A small surface rich in charged and polar side chains is awkward to bind, because water already satisfies those groups and a binder has to repay the cost of displacing it. The site considered here, on a DUF3343 domain-containing protein from Bacillota, mixed such residues with a few hydrophobic ones across helices and loops. The binder was a 125-residue nanobody. All structures, and every gain or loss described below, were computational estimates rather than measurements.

Target sequence: MNKEKVLIITFKSIQDVLELESITKNGRMIPVPSCVKAGCGMCFMSKDLNIEKWRVFLEENNISYEDIVRVNF

Starting nanobody: QVQLQESGGGLVQAGGSLRLSCAASGRTISDFLMGWFRQAPGKEREFVAAIGYNADYTKYVDSVKGRFTISRDNSKNTVYLEMNSLKPEDTAVYYCGAKEYISGRLDDEENYDYWGQGTQVTVSS

Modelled complex:
């Protein structure tokens, strides 16, 4: 049992990650995994895999995001 | 659980400023998302401003953007609403609300678990 499935939210700006961390404790900021996106940066990771729930939460609280994906991490 | 007490309201002329305070007791505000709402006579309570667990997230109703500033001071267990350039349409009872860690909109009064008694703000022309 090597990896767990997690939800990753990517952003164009670290400020948006900080905003999300400021209104939920259901995840944390991590460095972007290489399996998601090349390069350096920060993203948000959660064990709550419900993409639609996260999309609604981000949009109704006006937090800009790039993508929401499930990955093995 | 947590008790909230608003203060700082009063009568002010248009263009003036007020600073509202919301002092909490019983629990630390560091555990809550916090918001300000207001209710004018004969109207429903409306969202004014919200702040996350820290100031990295704030949200304002469009009519107060650039004029009002929400802030928090966890060491004083207090949330503030600094109101500048006040207009007669800002006249209302202002309520402080605390949202326990629950998903949902920070601008929706239904998601807030604890409320203060309110403080009156009256802006004369």
């Amino acid at each position: 049992m090597n990896k767990e499935k997690v939800l990753i939210i990517t952003f164009k700006s670290i400020q948006d990650v900080l905003e999300l961390e400021s209104i939920t404790k259901n995840g944390r900021m991590i460095p972007v995994p290489s399996c998601v996106k090349a390069g350096c940066g920060m993203c948000f990771m959660s064990k709550d895999l419900n993409i639609e729930k996260w999309r609604v939460f981000l949009e109704e609280n006006n937090i800009s995001y790039e993508d929401i994906v499930r990955v093995n991490f | 659980q947590v008790q909230l007490q608003e203060s700082g309201g009063g009568l002010v002329q248009a263009g003036g400023s007020l600073r509202l305070s919301c002092a909490a007791s019983g629990r630390t505000i560091s555990d809550f998302l916090m918001g300000w709402f207001r209710q004018a006579p004969g109207k429903e309570r409306e969202f004014v401003a919200a702040i996350g667990y820290n100031a990295d997230y704030t949200k304002y109703v469009d009519s107060v953007k650039g004029r009002f500033t929400i802030s928090r001071d966890n060491s004083k267990n207090t949330v503030y609403l600094e109101m500048n350039s006040l207009k007669p349409e800002d006249t209302a009872v202002y309520y402080c609300g605390a949202k326990e860690y629950i998903s949902g909109r920070l601008d929706d009064e239904e998601n807030y678990d604890y409320w203060g008694q309110g403080t009156q703000v009256t802006v004369s022309s």

Residues are numbered sequentially along each chain, without an antibody numbering scheme, and mutations always refer to the binder. At the start, its CDR2 lay against the target around S22 and I23, while CDR3 hydrogen-bonded to target E60 and N61. Each round was built on and compared with the reference, the best design up to that point.

In round 1, as a result of Y57→F, much of the predicted affinity was lost. This CDR2 tyrosine had rested against target E19, I23, N61 and I63 and hydrogen-bonded to the backbone of N61. With phenylalanine, the binder could not be placed reliably. Only the hydroxyl had been removed, so that group probably helped seat the starting design. The reference was unchanged.

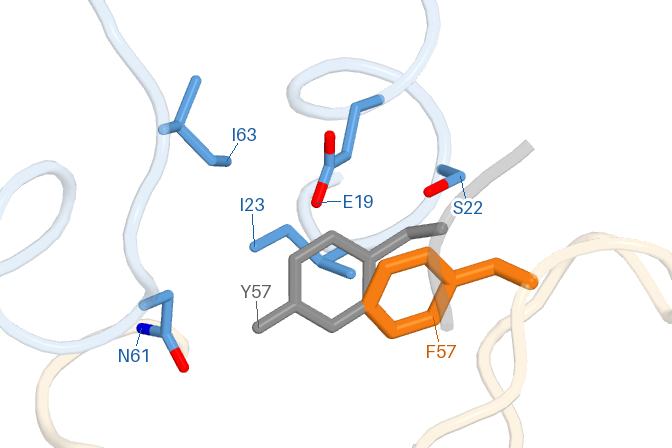
Y57→F near target E19, S22, I23, N61 and I63, with the old side chain gray, the new one orange and target residues blue. Throughout, dashed lines are the polar contacts of just the one model drawn; a bond that most other predictions lack is treated as absent in the text.

Following L33→I in round 2, the binder was predicted to hold the target more tightly. Leucine in this CDR1 position had only grazed target S22 and I23, whereas isoleucine made proper contact with I23. Moving the branch closer to the backbone apparently improved the hydrophobic fit without adding bulk. This variant became the reference.

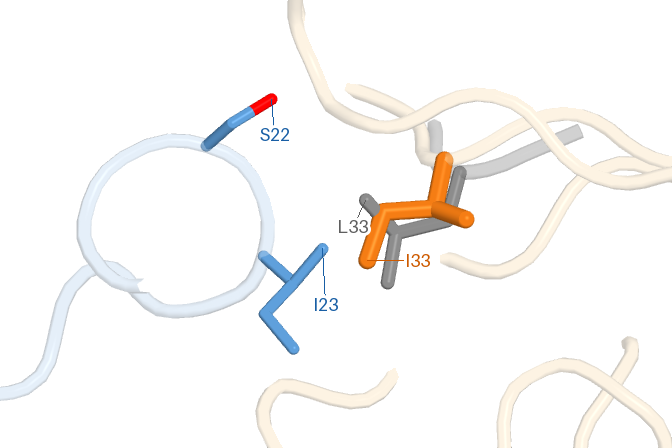
L33→I beside target S22 and I23.

Bearing G52→S, the binder of round 3 bound far less strongly in the prediction. The CDR2 glycine had sat at the fringe of target S22 and I23, and the serine variant found no dependable binding position. There may have been no room for a side chain, or the loop may have needed glycine's backbone freedom. The mutation was dropped.

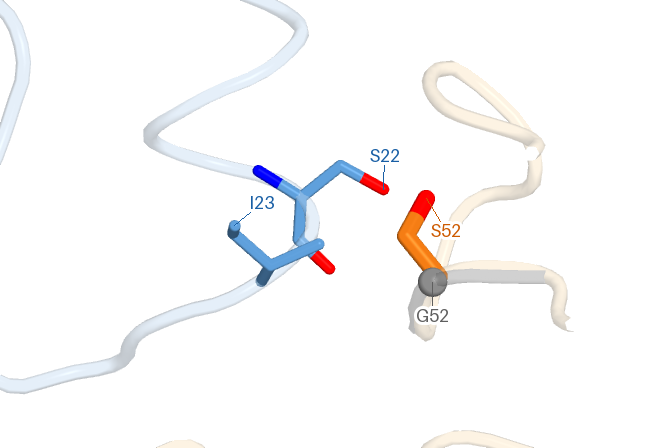
G52→S near target S22 and I23, with the variant laid onto the earlier design's pose.

In round 4, I33→L/I102→V/S103→F/L106→V was expected to raise affinity greatly. In CDR3, S103 had hardly reached target F57, but F103 lay against target D48, K53, W54 and F57. V102 stayed against target N26 and now made a backbone hydrogen bond to T24. V106 preserved leucine's contact with target I23 and its backbone bond to N61, and the restored L33 also met I23. Elsewhere, binder Y57 gained contact with target S22 but lost its bond to N61, binder N54 lost its backbone bond to S22, and binder D56 left target L18.

Burying a phenyl ring among aromatic neighbors and the hydrocarbon stem of a lysine is a plausible source of the gain, although no mutation here was isolated. All four were carried into the new reference.

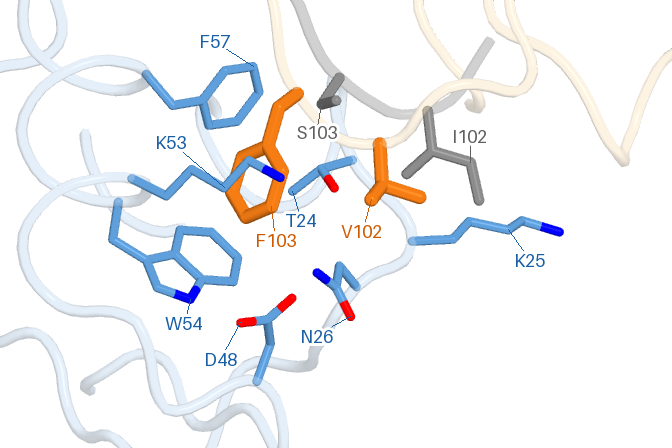
I102→V and S103→F with target T24, K25, N26, D48, K53, W54 and F57.

Round 5 set S30→E against the reference, and the predicted advantage went to the reference. This CDR1 position bonded to target K25 through its backbone both before and after, and the new carboxylate found no salt bridge. CDR2 contacts shifted, and binder G104 lost its backbone bond to target E60. That rearrangement may have contributed, though the contacts gave no clear cause. Serine was kept.

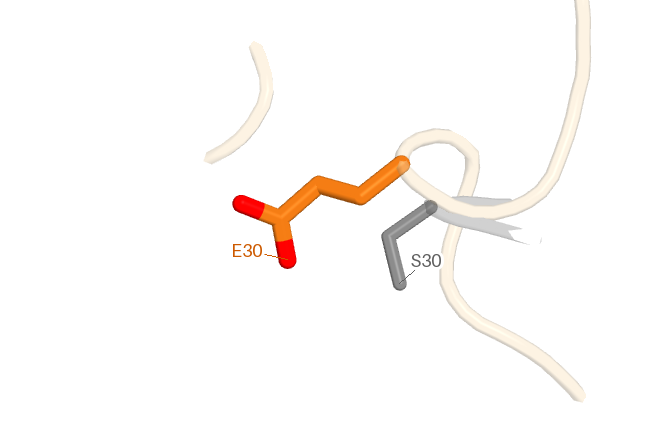
S30→E, with no target residue close enough to be drawn.

As a result of S30→D/D31→L/Y53→F/F103→Q in round 6, computed affinity fell sharply. D30 had no lasting contact with the target, and the backbone bond to target K25 appeared instead at L31, which also leaned on that lysine. F53 retained the tyrosine's contacts and added others with target S22. Q103, however, reached only target K53, and binder V102 lost its hold on T24 and N26. Giving up the aromatic contacts at 103 was a likely cost, but blame could not be apportioned. None of the set was kept.

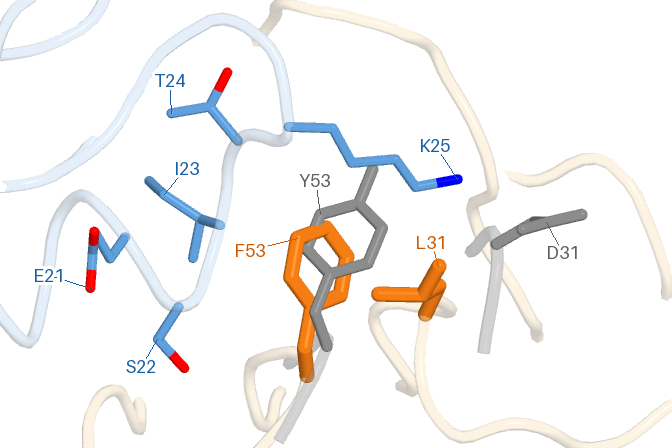
Y53→F and D31→L along target E21, S22, I23, T24 and K25.

Following G104→L in round 7, the binder was modelled as binding much less tightly. The CDR3 glycine had made backbone hydrogen bonds to target E60 and N61. Leucine lost them and only brushed F57 and N61, while binder V102 came away from target T24 and N26. A side chain here seemingly kept the loop from approaching the helix, so glycine stayed.

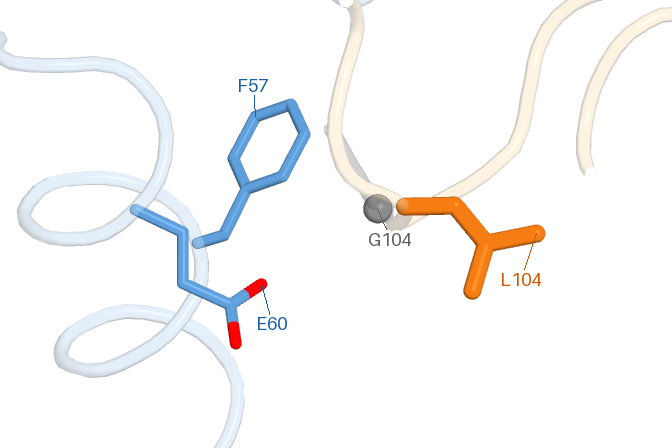
G104→L next to target F57 and E60.

Bearing S30→G/N54→Y/F103→T/G104→R, the round 8 binder had far weaker predicted binding. No trustworthy complex emerged. The replaced residues had supplied hydrogen bonds to target K25, S22, E60 and N61, as well as the ring beside W54 and F57. Round 7 made the loss of G104 a suspect, but this result could not judge any one mutation. The reference stood.

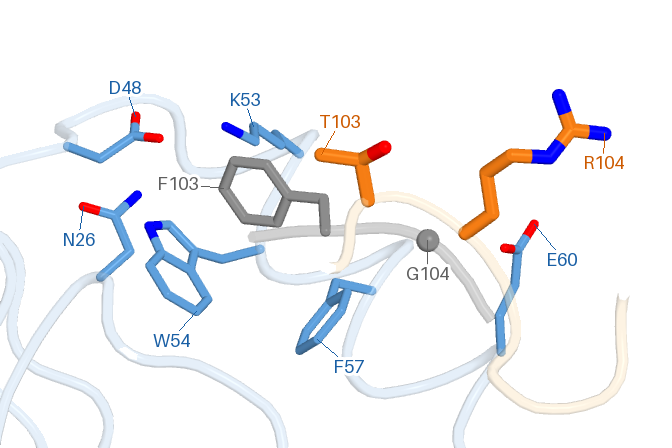
F103→T and G104→R near target N26, D48, K53, W54, F57 and E60.

In round 9, V106→Y was expected to lower affinity severely. Valine had nestled against target I23 while its backbone bonded to N61. Tyrosine did neither, merely skimming N61, and binder N54 lost its hydrogen bond to target S22. The ring was probably too large for a space that had accepted leucine and valine, and it was discarded.

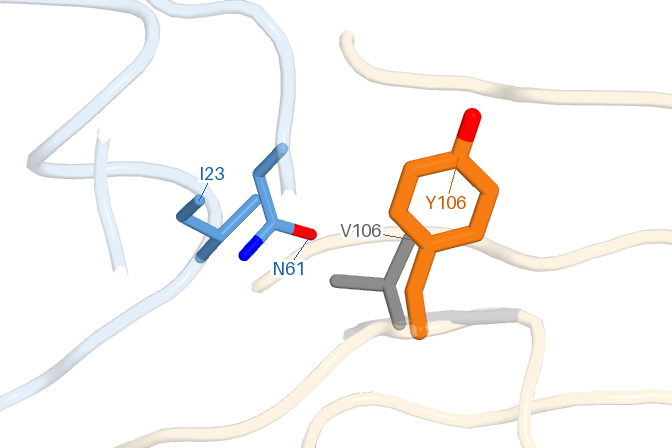
V106→Y beside target I23 and N61.

Round 10 compared S30→T/G52→E/Y53→L/Y57→T with the reference, which was predicted to win by a wide margin. The variant could not be positioned with confidence. It lacked both CDR2 rings, which together had covered target E19 and S22 through K25, and it put a charged side chain where even serine had been poorly tolerated. Any of these might have sufficed, and nothing was carried forward.

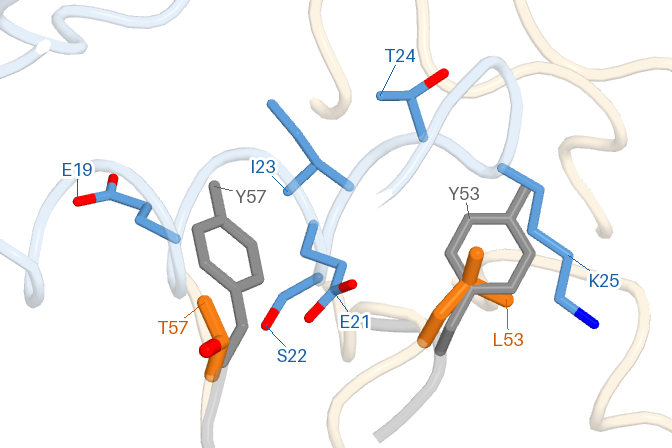
Y53→L and Y57→T near target E19, S22, I23, T24 and K25, with the variant laid onto the earlier design's pose.

As a result of Y53→L/Y57→I/K99→Y/F103→Y in round 11, predicted affinity dropped steeply. Again there was no reliable complex to inspect. Aliphatic residues had replaced the same CDR2 rings, a bulky ring had replaced a CDR3 lysine at the edge of target I23, and position 103 had gained a hydroxyl. The shared loss of Y53 and Y57 suggested a common cause with round 10, without proving it. The reference remained.

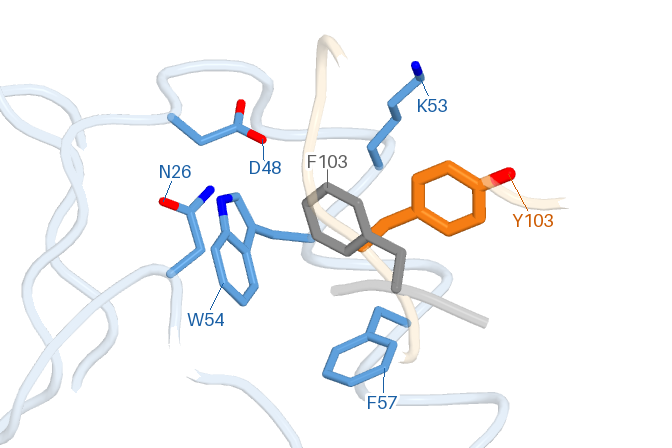
F103→Y near target N26, D48, K53, W54 and F57.

Following V106→N in round 12, the binder was computed to bind far less tightly. Asparagine kept the backbone bond to target N61 and added a side-chain bond to it, but abandoned I23. Binder D31 gained a salt bridge with target K25, while binder V102 and G104 lost their bonds to T24 and E60. The new polar contacts apparently could not compensate for these losses and the missing hydrophobic cover on I23. Valine was retained.

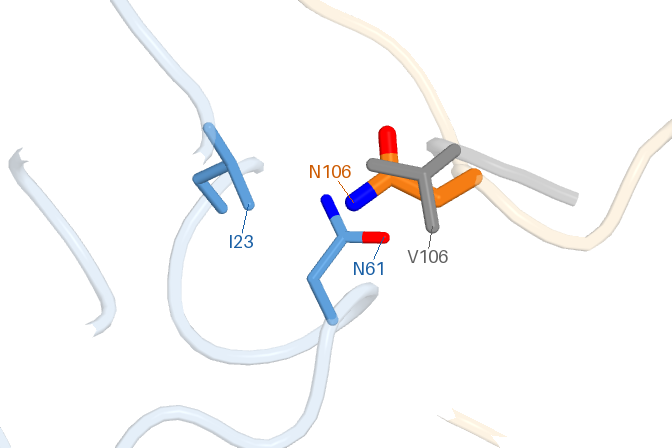
V106→N with target I23 and N61.

Bearing N54→Y alone, the binder of round 13 was predicted to bind more strongly. The CDR2 asparagine had hydrogen-bonded to target S22, whereas tyrosine lay across E21 and S22. A broad ring may have been worth more than a hydrogen bond for which water could compete. The same mutation had been part of round 8, showing how a combination can hide a useful change. This variant became the reference.

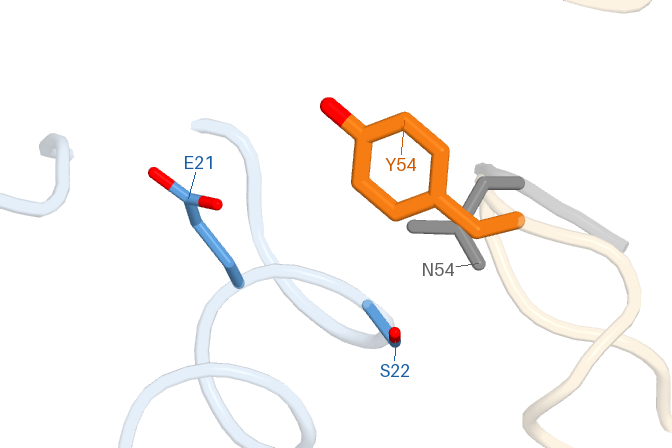
N54→Y beside target E21 and S22.

In round 14, L33→W was expected to reduce affinity greatly. Leucine had been in contact with target I23, and with tryptophan no credible binding arrangement was found. Since both leucine and isoleucine had fitted, the indole was probably too bulky. Leucine stayed.

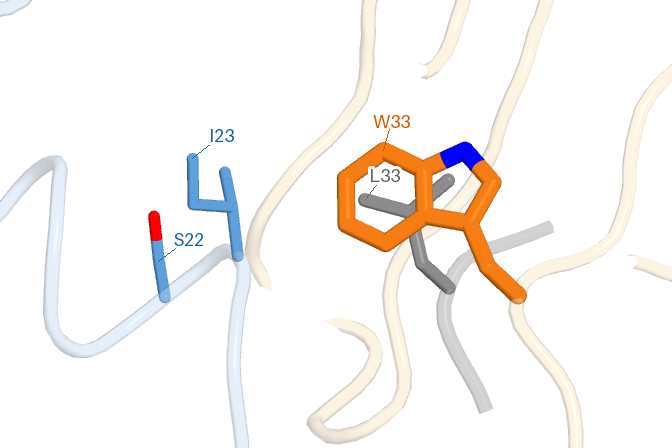
L33→W near target S22 and I23.

Round 15 weighed Y53→I against the reference, and the computed advantage lay heavily with the reference. Isoleucine kept the backbone-to-backbone bond with target S22 and touched the same stretch from S22 to K25, so the contacts did not explain the loss. A flat ring may simply have covered that stretch better. Tyrosine was retained.

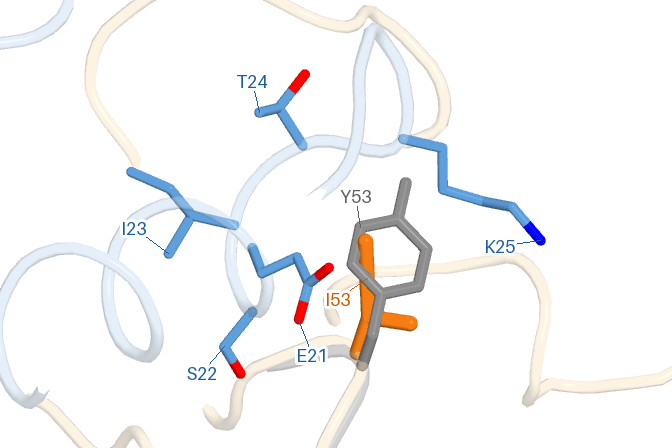
Y53→I along target E21, S22, I23, T24 and K25.

As a result of V102→Y in round 16, predicted affinity declined. Both residues made a backbone bond to target T24 and rested against N26. The larger side chain thus found no new partner, although the contacts did not reveal why it did worse. The mutation was not adopted.

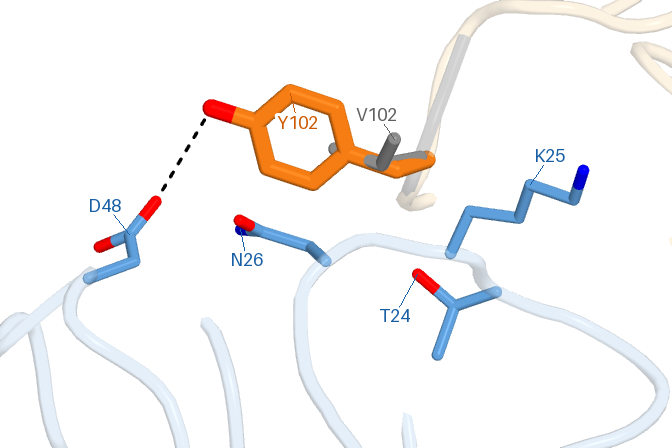
V102→Y near target T24, K25, N26 and D48.

Following Y57→N in round 17, the binder was predicted to bind much less tightly. Tyrosine had covered target E19, S22 and I23, and the asparagine variant had no well-defined place on the target. Together with round 1, this suggested that neither a bare ring nor a small polar group could stand in for the whole tyrosine. The reference was unchanged.

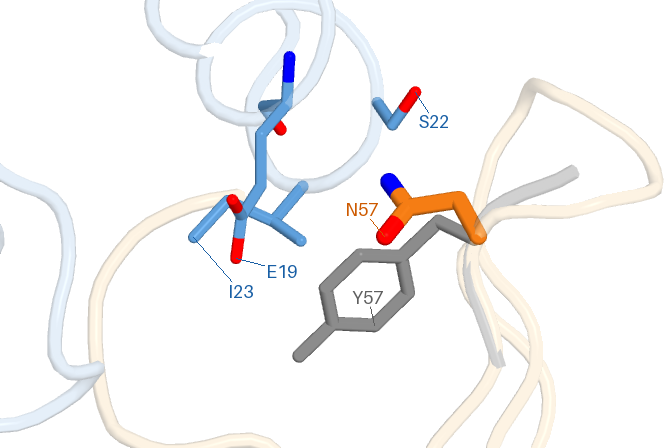
Y57→N near target E19, S22 and I23, with the variant laid onto the earlier design's pose.

The best design overall came from round 13 and differed from the start by N54→Y/I102→V/S103→F/L106→V. Its interface was modelled with confidence, and its predicted binding was far better than that of the starting nanobody.

Final nanobody: QVQLQESGGGLVQAGGSLRLSCAASGRTISDFLMGWFRQAPGKEREFVAAIGYYADYTKYVDSVKGRFTISRDNSKNTVYLEMNSLKPEDTAVYYCGAKEYVFGRVDDEENYDYWGQGTQVTVSS

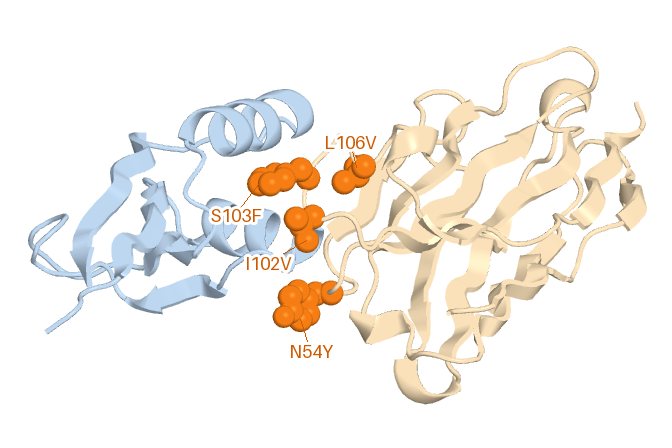
The whole final complex, with the target pale blue, the binder pale orange and the side chains that differ from the start shown as orange spheres.

For this target, the predictions favored surrounding I23 with modest aliphatic side chains at binder positions 33 and 106, and covering the stretch from target E19 to K25 with tyrosines at 53, 54 and 57. In CDR3, they favored valine at 102 and phenylalanine at 103, the latter facing target K53, W54 and F57, although both arrived as part of a combination. Backbone hydrogen bonds carried most of the polar recognition, from binder Y53 to target S22, from V102 to T24, and from G104, R105 and V106 to E60 and N61. The predictions argued against side chains at glycines 52 and 104, large rings at 33, 102 and 106, glutamate at 30, replacing the tyrosine at 53 or 57, and trading hydrophobic contact with target I23 for an extra hydrogen bond.